Student: The target is a putative ester cyclase from Cyanophyceae.

Target sequence: MNNPGNKQIVMRFYEAFNDRNLDKLDRVLQSGWMIHPQLPGQGSALQKYKPIAAAFLAAFPDLQFKIEGTIAEDDTVAVRATIVGTQRGKWLGVAPTGQRIQIVAHDFHRIEAGQIAESWHLEDWLLGMQQMKATI

Starting binder: MDFAEFFLEIAEFINENPNPSYTELVDKIKELYGKDGDDDVEFDEFVWAILQAFQNLIRFDDQ

Backbone model:
């Protein structure tokens, strides 16, 4: 079954990155948003996630999430995405190399009351690491 | 130490200590990260990437 309302809500999460405006996440994510795996430290998941997301955008100024497909069922949206970008800042311990990355990101998002209440993330950073360390 | 080096060290840790708790894993990541710099965003980057990779092998006791 097609659920375009929930799919549109989830797309705004990726638009925050593509538009380089992470303040949009405050409208997309519930105040009690739960992220899996759980991030360490004190504070809400959003408070812990935004600095990491900002560092990500800074490391890859041309970062884009390319949505390859979405499936919505009940309150959940599954997203198959590709992350692309050129490394211009330090990321995961690697000094900027100017290399292009292209890696898979698979996410699940649970929608509640028009916002994302819970997310499950998996990104292929072993491949991303190889791509960043590749010679020009 | 970069992510690939962290990944291999964490895999070895889990081989030696199966099904560690979330706290045990984060403590191991802290040990490997060292005190050569601040642990703010850079530390959180490593934790995030490692947790994604190994989440099915650890215990999230408080959730």
């Amino acid at each position: 079954m097609n659920n375009p309302g929930n799919k549109q809500i989830v797309m705004r999460f990726y638009e925050a990155f593509n538009d380089r405006n992470l303040d949009k996440l405050d409208r997309v994510l519930q105040s009690g948003w739960m992220i899996h795996p759980q991030l360490p430290g004190q504070g809400s998941a959003l408070q812990k996630y935004k600095p990491i997301a900002a560092a990500f955008l800074a490391a890859f100024p041309d970062l884009q999430f390319k949505i390859e497909g979405t499936i919505a069922e009940d309150d959940t949206v599954a997203v198959r995405a590709t992350i692309v970008g050129t490394q211009r800042g330090k990321w995961l311990g690697v000094a900027p190399t100017g290399q292009r990355i292209q890696i898979v990101a698979h996410d699940f998002h649970r929608i509640e009351a028009g916002q994302i209440a819970e997310s499950w993330h998996l990104e292929d950073w072993l491949l991303g690491m190889q791509q960043m360390k590749a010679t020009i | 130490m970069d992510f690939a080096e962290f990944f291999l060290e964490i895999a070895e840790f889990i081989n030696e200590n199966p099904n560690p708790s979330y706290t045990e894993l984060v403590d191991k990541i802290k040990e490997l990260y060292g005190k050569d710099g601040d642990d703010d965003v850079e530390f959180d980057e490593f934790v995030w990437a490692i947790l994604q990779a190994f989440q099915n092998l650890i215990r999230f006791d408080d959730q």

All structures and binding outcomes here come from computational prediction, not from experimental measurement.

What does the first step, E42K, do to the binder?

Tutor: It is predicted to be deleterious. E42, in binder helix 3, forms a salt bridge with target K90, whereas the lysine finds no lasting contact. The two positive charges probably repel. The starting design remains the reference, the best so far against which each step is compared.

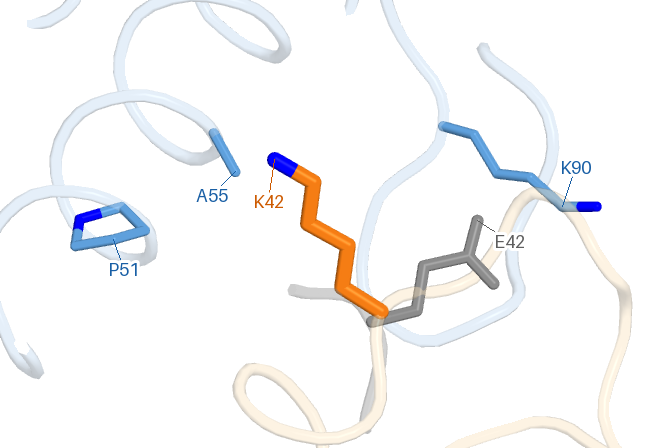
E42K near target P51, A55 and K90, with the old side chain gray, the new one orange and target residues blue. Only one of the repeated predictions is pictured each time, with dashes for its possible hydrogen bonds; a bond that most other predictions lack is treated as absent in the text.

Student: What about A4G+E45Y?

Tutor: This pair is also predicted to be deleterious. In helix 3, E45 rests on target W91 and hydrogen-bonds to the L92 backbone. Tyrosine gives up that bond but reaches target I52 and W125, with hydrogen bonds to E123 and W125. Position 4 makes no steady contact either way, though glycine may loosen helix 1. We cannot tell which substitution is responsible.

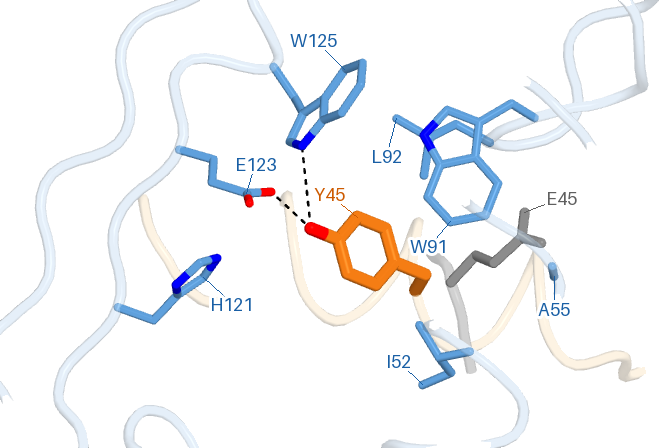
E45Y among target I52, W91, L92, E123 and W125.

Student: And Q63H, at the binder's C-terminus?

Tutor: The prediction is neutral. Glutamine only grazes target Q38 and histidine has no regular partner, so little seems to be at stake. The reference keeps Q63.

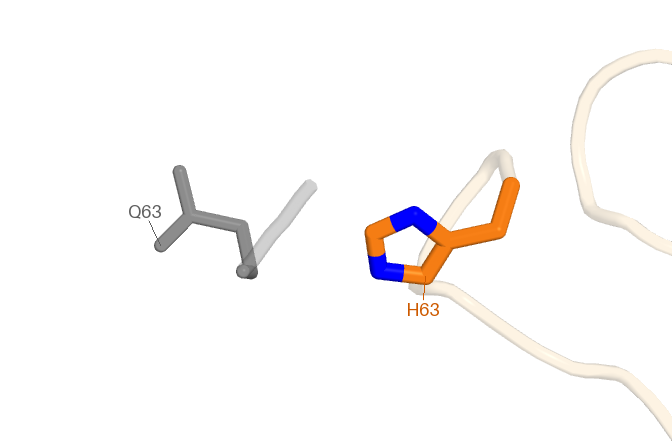
Q63H, with the old binder overlaid on the new pose and no target residue close enough to draw.

Student: How does E42H fare?

Tutor: It is predicted to be neutral and is not kept. Histidine loses the salt bridge but still lies against target K90, while binder V41 gains contact with target A55. The salt bridge therefore looks dispensable, and lysine's problem was more likely its positive charge.

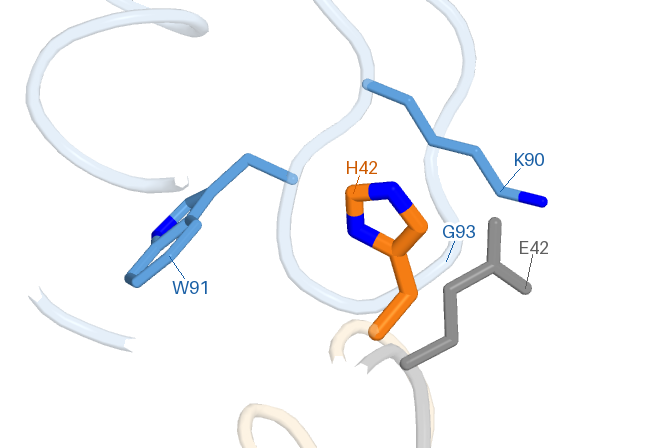
E42H beside target K90, W91 and G93.

Student: What happens with F46M?

Tutor: That substitution is predicted to be beneficial, and it gives us a new reference. In helix 3, phenylalanine hardly reaches target L92, but methionine packs against it. A flexible hydrophobic chain may fit there more easily than a rigid ring. Binder D2 also gains contact with target G93.

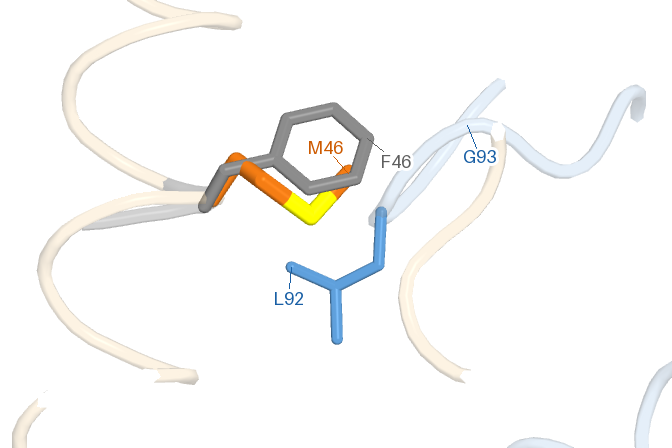
F46M next to target L92 and G93.

Student: What about L51Q?

Tutor: It is predicted to be strongly deleterious. L51, in helix 3, sits on target P37. With glutamine, the binder's placement is too uncertain to describe any contacts. A polar amide is plausibly a poorer partner than leucine for the nonpolar proline ring.

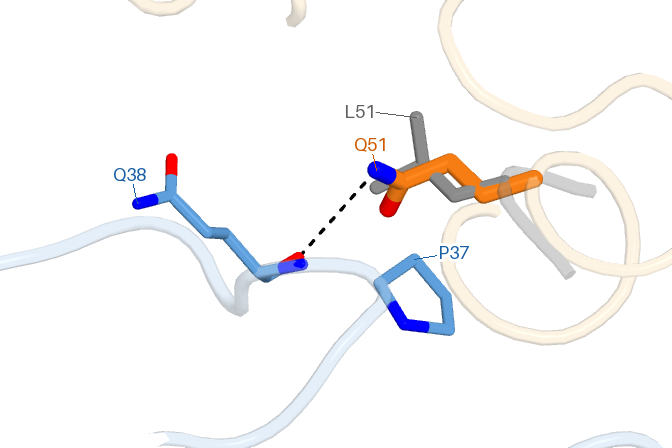
L51Q with target P37 and Q38.

Student: How does E45F compare with the reference?

Tutor: It comes out as neutral in the prediction, so E45 stays. Beyond target W91, the ring reaches I52, L92 and W125. However, binder A49 leaves target L92, and binder Q55 loses its hydrogen bond to the target H121 backbone. Gains and losses may cancel.

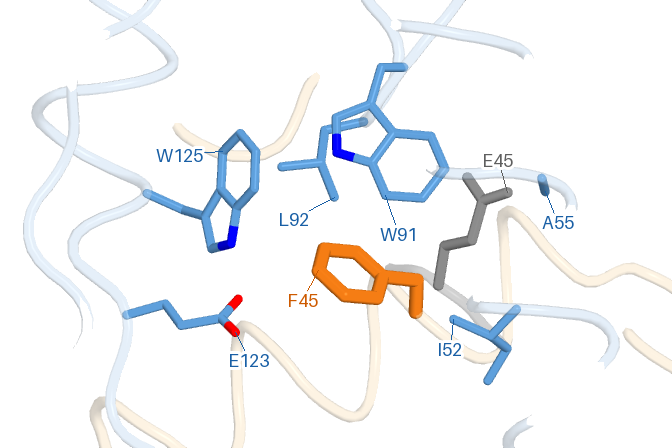
E45F among target I52, W91, L92 and W125.

Student: Next is D2W+V47I+W48Y.

Tutor: Together they are predicted to be strongly deleterious. Near the binder's N-terminus, W2 lies along target L92 to V94 but lacks D2's salt bridge to K133, and binder F3 loses its backbone hydrogen bond with L92. In helix 3, I47 touches target P40 as valine did. Y48 hydrogen-bonds to target E123 but gives up tryptophan's contacts with I35, P37 and H121. Any of these losses could matter.

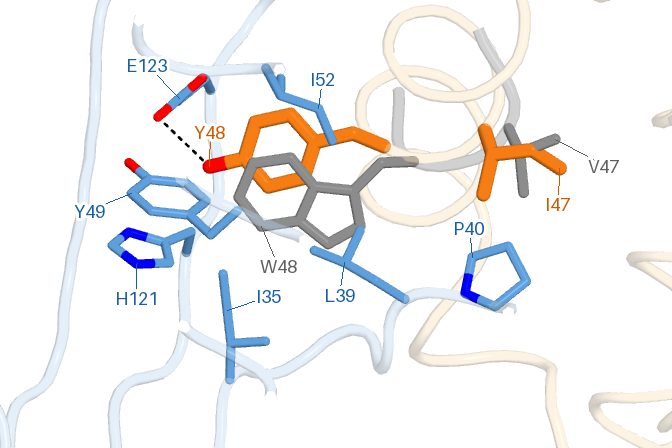
W48Y and V47I with target I35, L39, P40, Y49, I52, H121 and E123.

Student: And Y22Q+V41M?

Tutor: The predicted effect is again strongly deleterious. Y22, in helix 2, packs against target Q38 and hydrogen-bonds to the Q38 and L39 backbone, while glutamine only skims that loop. M41 keeps valine's contact with target P51. The binder's N-terminus also shifts toward target I136, and D2 loses its salt bridge. Losing the ring may hurt, but neither substitution is isolated.

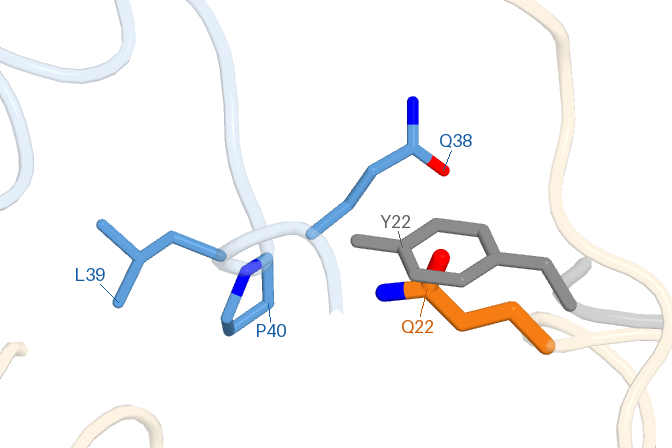
Y22Q beside target Q38, L39 and P40.

Student: What does D2S+E42D do?

Tutor: This step is predicted to be strongly deleterious. Serine loses D2's salt bridge with target K133 and its packing on G93 and M129. The shorter D42 still pairs with target K90 but no longer packs against it. Since position 42 tolerated histidine, I suspect position 2 more, though that is an inference.

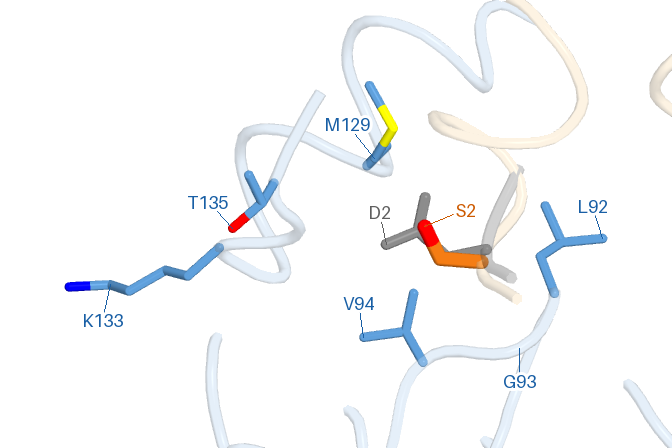
D2S near target L92, G93, V94, M129 and K133.

Student: And D2P+F7L?

Tutor: They are predicted to be deleterious. Proline cannot supply the salt bridge to target K133 either. In helix 1, the smaller L7 scarcely reaches target L126, where F7 packed, and binder F3 loses that residue too. Both the charge pair and the hydrophobic patch suffer, so their effects cannot be separated.

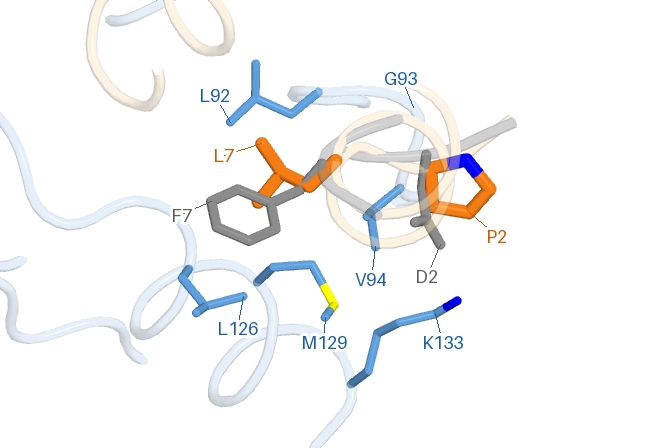
D2P and F7L with target G93, L126, M129 and K133.

Student: What about D44M+E45Q?

Tutor: The pair is predicted to be beneficial and becomes the reference. In helix 3, D44 touches only target I52, whereas methionine also covers L39 and P40, a nonpolar surface that should suit it better than a carboxylate. Q45 keeps target W91 and adds packing and a backbone hydrogen bond with L92. Either substitution, or both, could account for the gain.

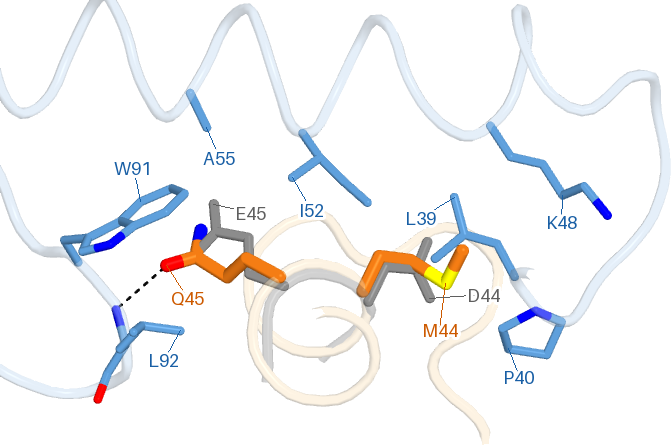
D44M and E45Q with target L39, P40, I52, W91 and L92.

Student: How does W48L+L57Y do?

Tutor: The prediction is deleterious. L48 retains target P37, L39, Y49 and I52, but cannot reach I35, H36 or H121 as tryptophan does. Position 57, further along helix 3, has no stable target contact before or after. That points toward position 48, although an effect of Y57 on the binder's fold is possible.

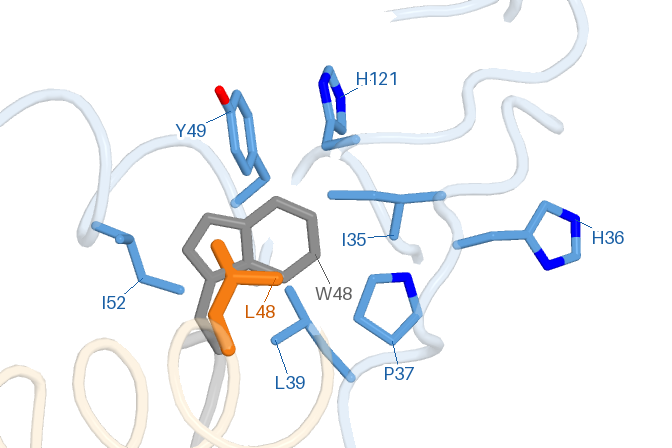
W48L among target I35, H36, P37, L39, Y49, I52 and H121.

Student: Then A4L+Y22F+L25V?

Tutor: These are predicted to be beneficial, and all three enter the reference. F22 gives up tyrosine's hydrogen bond but packs on target P40 as well as Q38, suggesting that the ring matters more than the hydroxyl. L4 only brushes target L126 and M129, and position 25 in helix 2 makes no steady target contact. Binder A49 gains target W125. The contacts do not single out a cause.

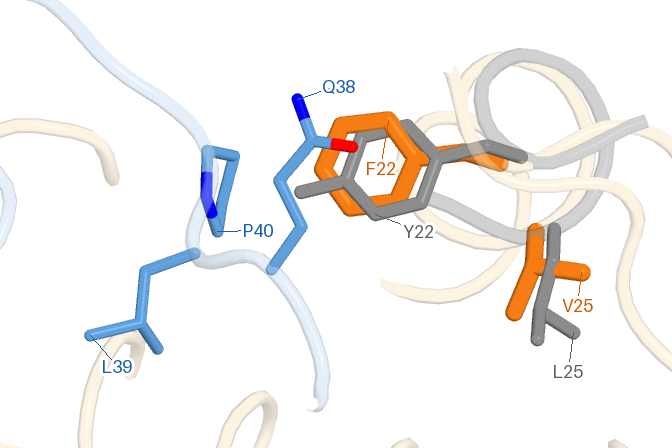
Y22F and L25V near target Q38, L39 and P40.

Student: What does W48L do alone?

Tutor: By itself it is predicted to be deleterious. Leucine holds target L39, Y49 and I52 but loses I35, H36, P37 and H121, and binder Q52 loses its hydrogen bond to the target E123 side chain. With the substitution isolated, we can more safely infer that this pocket favors the broad indole ring.

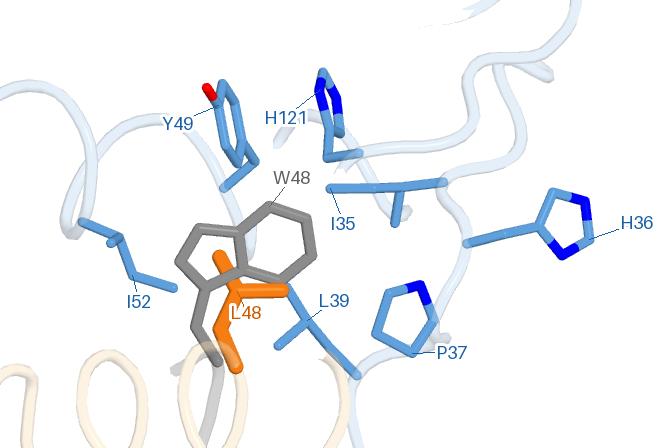
W48L with target I35, H36, P37, L39, Y49, I52 and H121.

Student: And L51Q on the current reference?

Tutor: Here it is predicted to be deleterious, though less severely than before. Glutamine stays on target P37 and even hydrogen-bonds to the Q38 backbone. Elsewhere, binder Q45 loses packing on target L92, and binder A49 leaves W125. The new bond apparently does not make up for replacing a hydrophobic side chain.

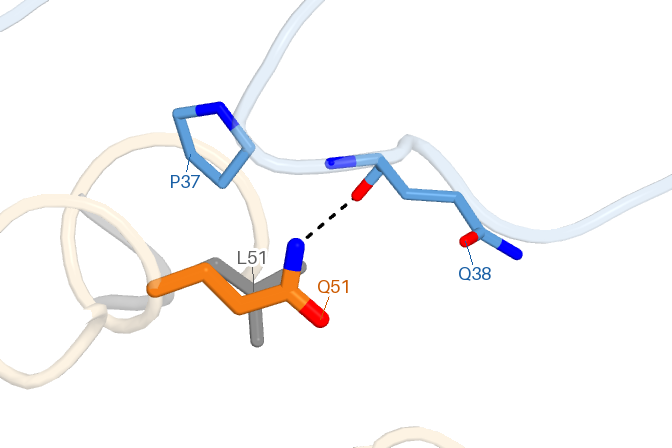
L51Q beside target P37 and Q38.

Student: What about Q52R?

Tutor: It is predicted to be deleterious. Q52, in helix 3, hydrogen-bonds to both the backbone and side chain of target E123. Arginine keeps the packing on P37, H121 and E123, but trades those bonds for a salt bridge, and binder A49 again leaves target W125. The compact amide probably fits better, despite arginine's complementary charge.

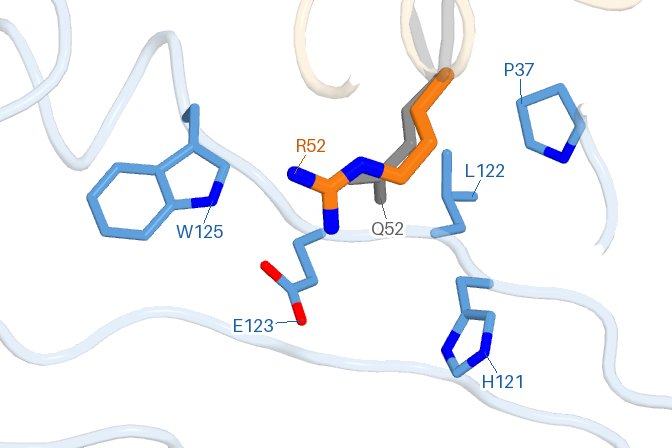
Q52R with target P37, H121, L122, E123 and W125.

Student: And M1I+F7E+F60V?

Tutor: The combination is predicted to be deleterious. Position 1 only grazes target G93 either way. E7 loses phenylalanine's contact with target L126, a poor neighbor for a charge. In the binder's C-terminal loop, V60 barely reaches target Q38, whereas F60 covers both P37 and Q38. Either missing ring could explain the result.

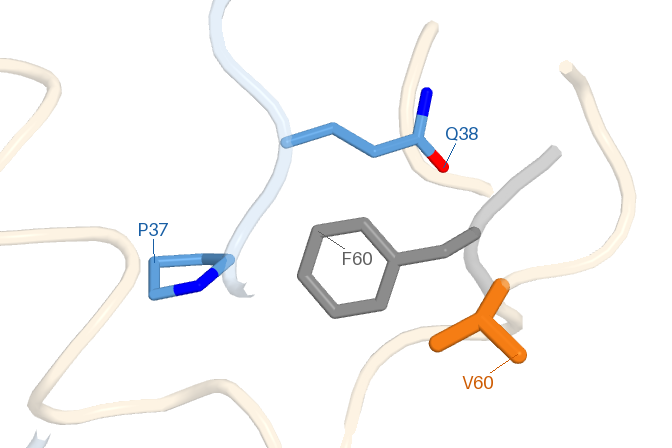
F60V near target P37 and Q38.

Student: Which design is best overall?

Tutor: The one carrying A4L+Y22F+L25V+D44M+E45Q+F46M. It is predicted to bind much better than the start, and its interface is modelled with confidence.

Final binder: MDFLEFFLEIAEFINENPNPSFTEVVDKIKELYGKDGDDDVEFMQMVWAILQAFQNLIRFDDQ

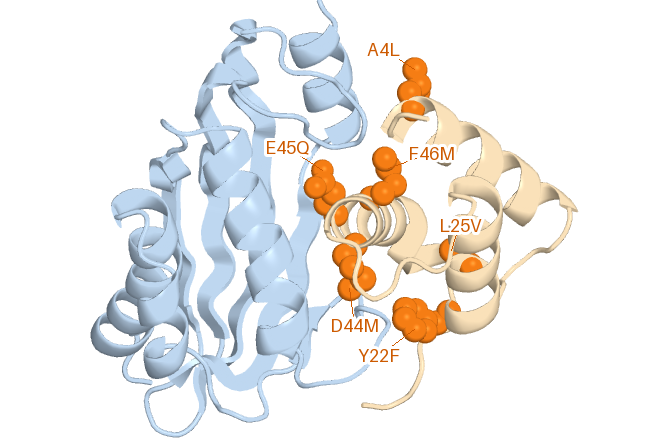
The final complex, with the target pale blue, the binder pale orange and side chains that differ from the start as orange spheres.

Student: So what does this target want from a binder?

Tutor: The predictions favor a largely hydrophobic helix 3. Binder W48 fills the pocket lined by target I35, H36, P37, L39, Y49, I52 and H121, while L51 covers P37 and M46 meets L92. Q52 supplies an amide for target E123. These three positions, 48, 51 and 52, have the clearest single-substitution support for keeping their original side chains, just as position 46 has for methionine.

Evidence from combined steps is less certain. It favors methionine at binder position 44 for target L39, P40 and I52, and glutamine at 45 for W91 and L92. It also favors aromatic rings at 22 and 60 along the target's P37 to P40 loop, F7 beside F3 on target L126, and D2 paired with target K133.

The predictions argue against lysine at 42 facing target K90, a smaller side chain at 48, glutamine at 51 and arginine at 52. They also caution against judging a substitution by its new contacts alone, since an added hydrogen bond or salt bridge can come with a loss of packing elsewhere.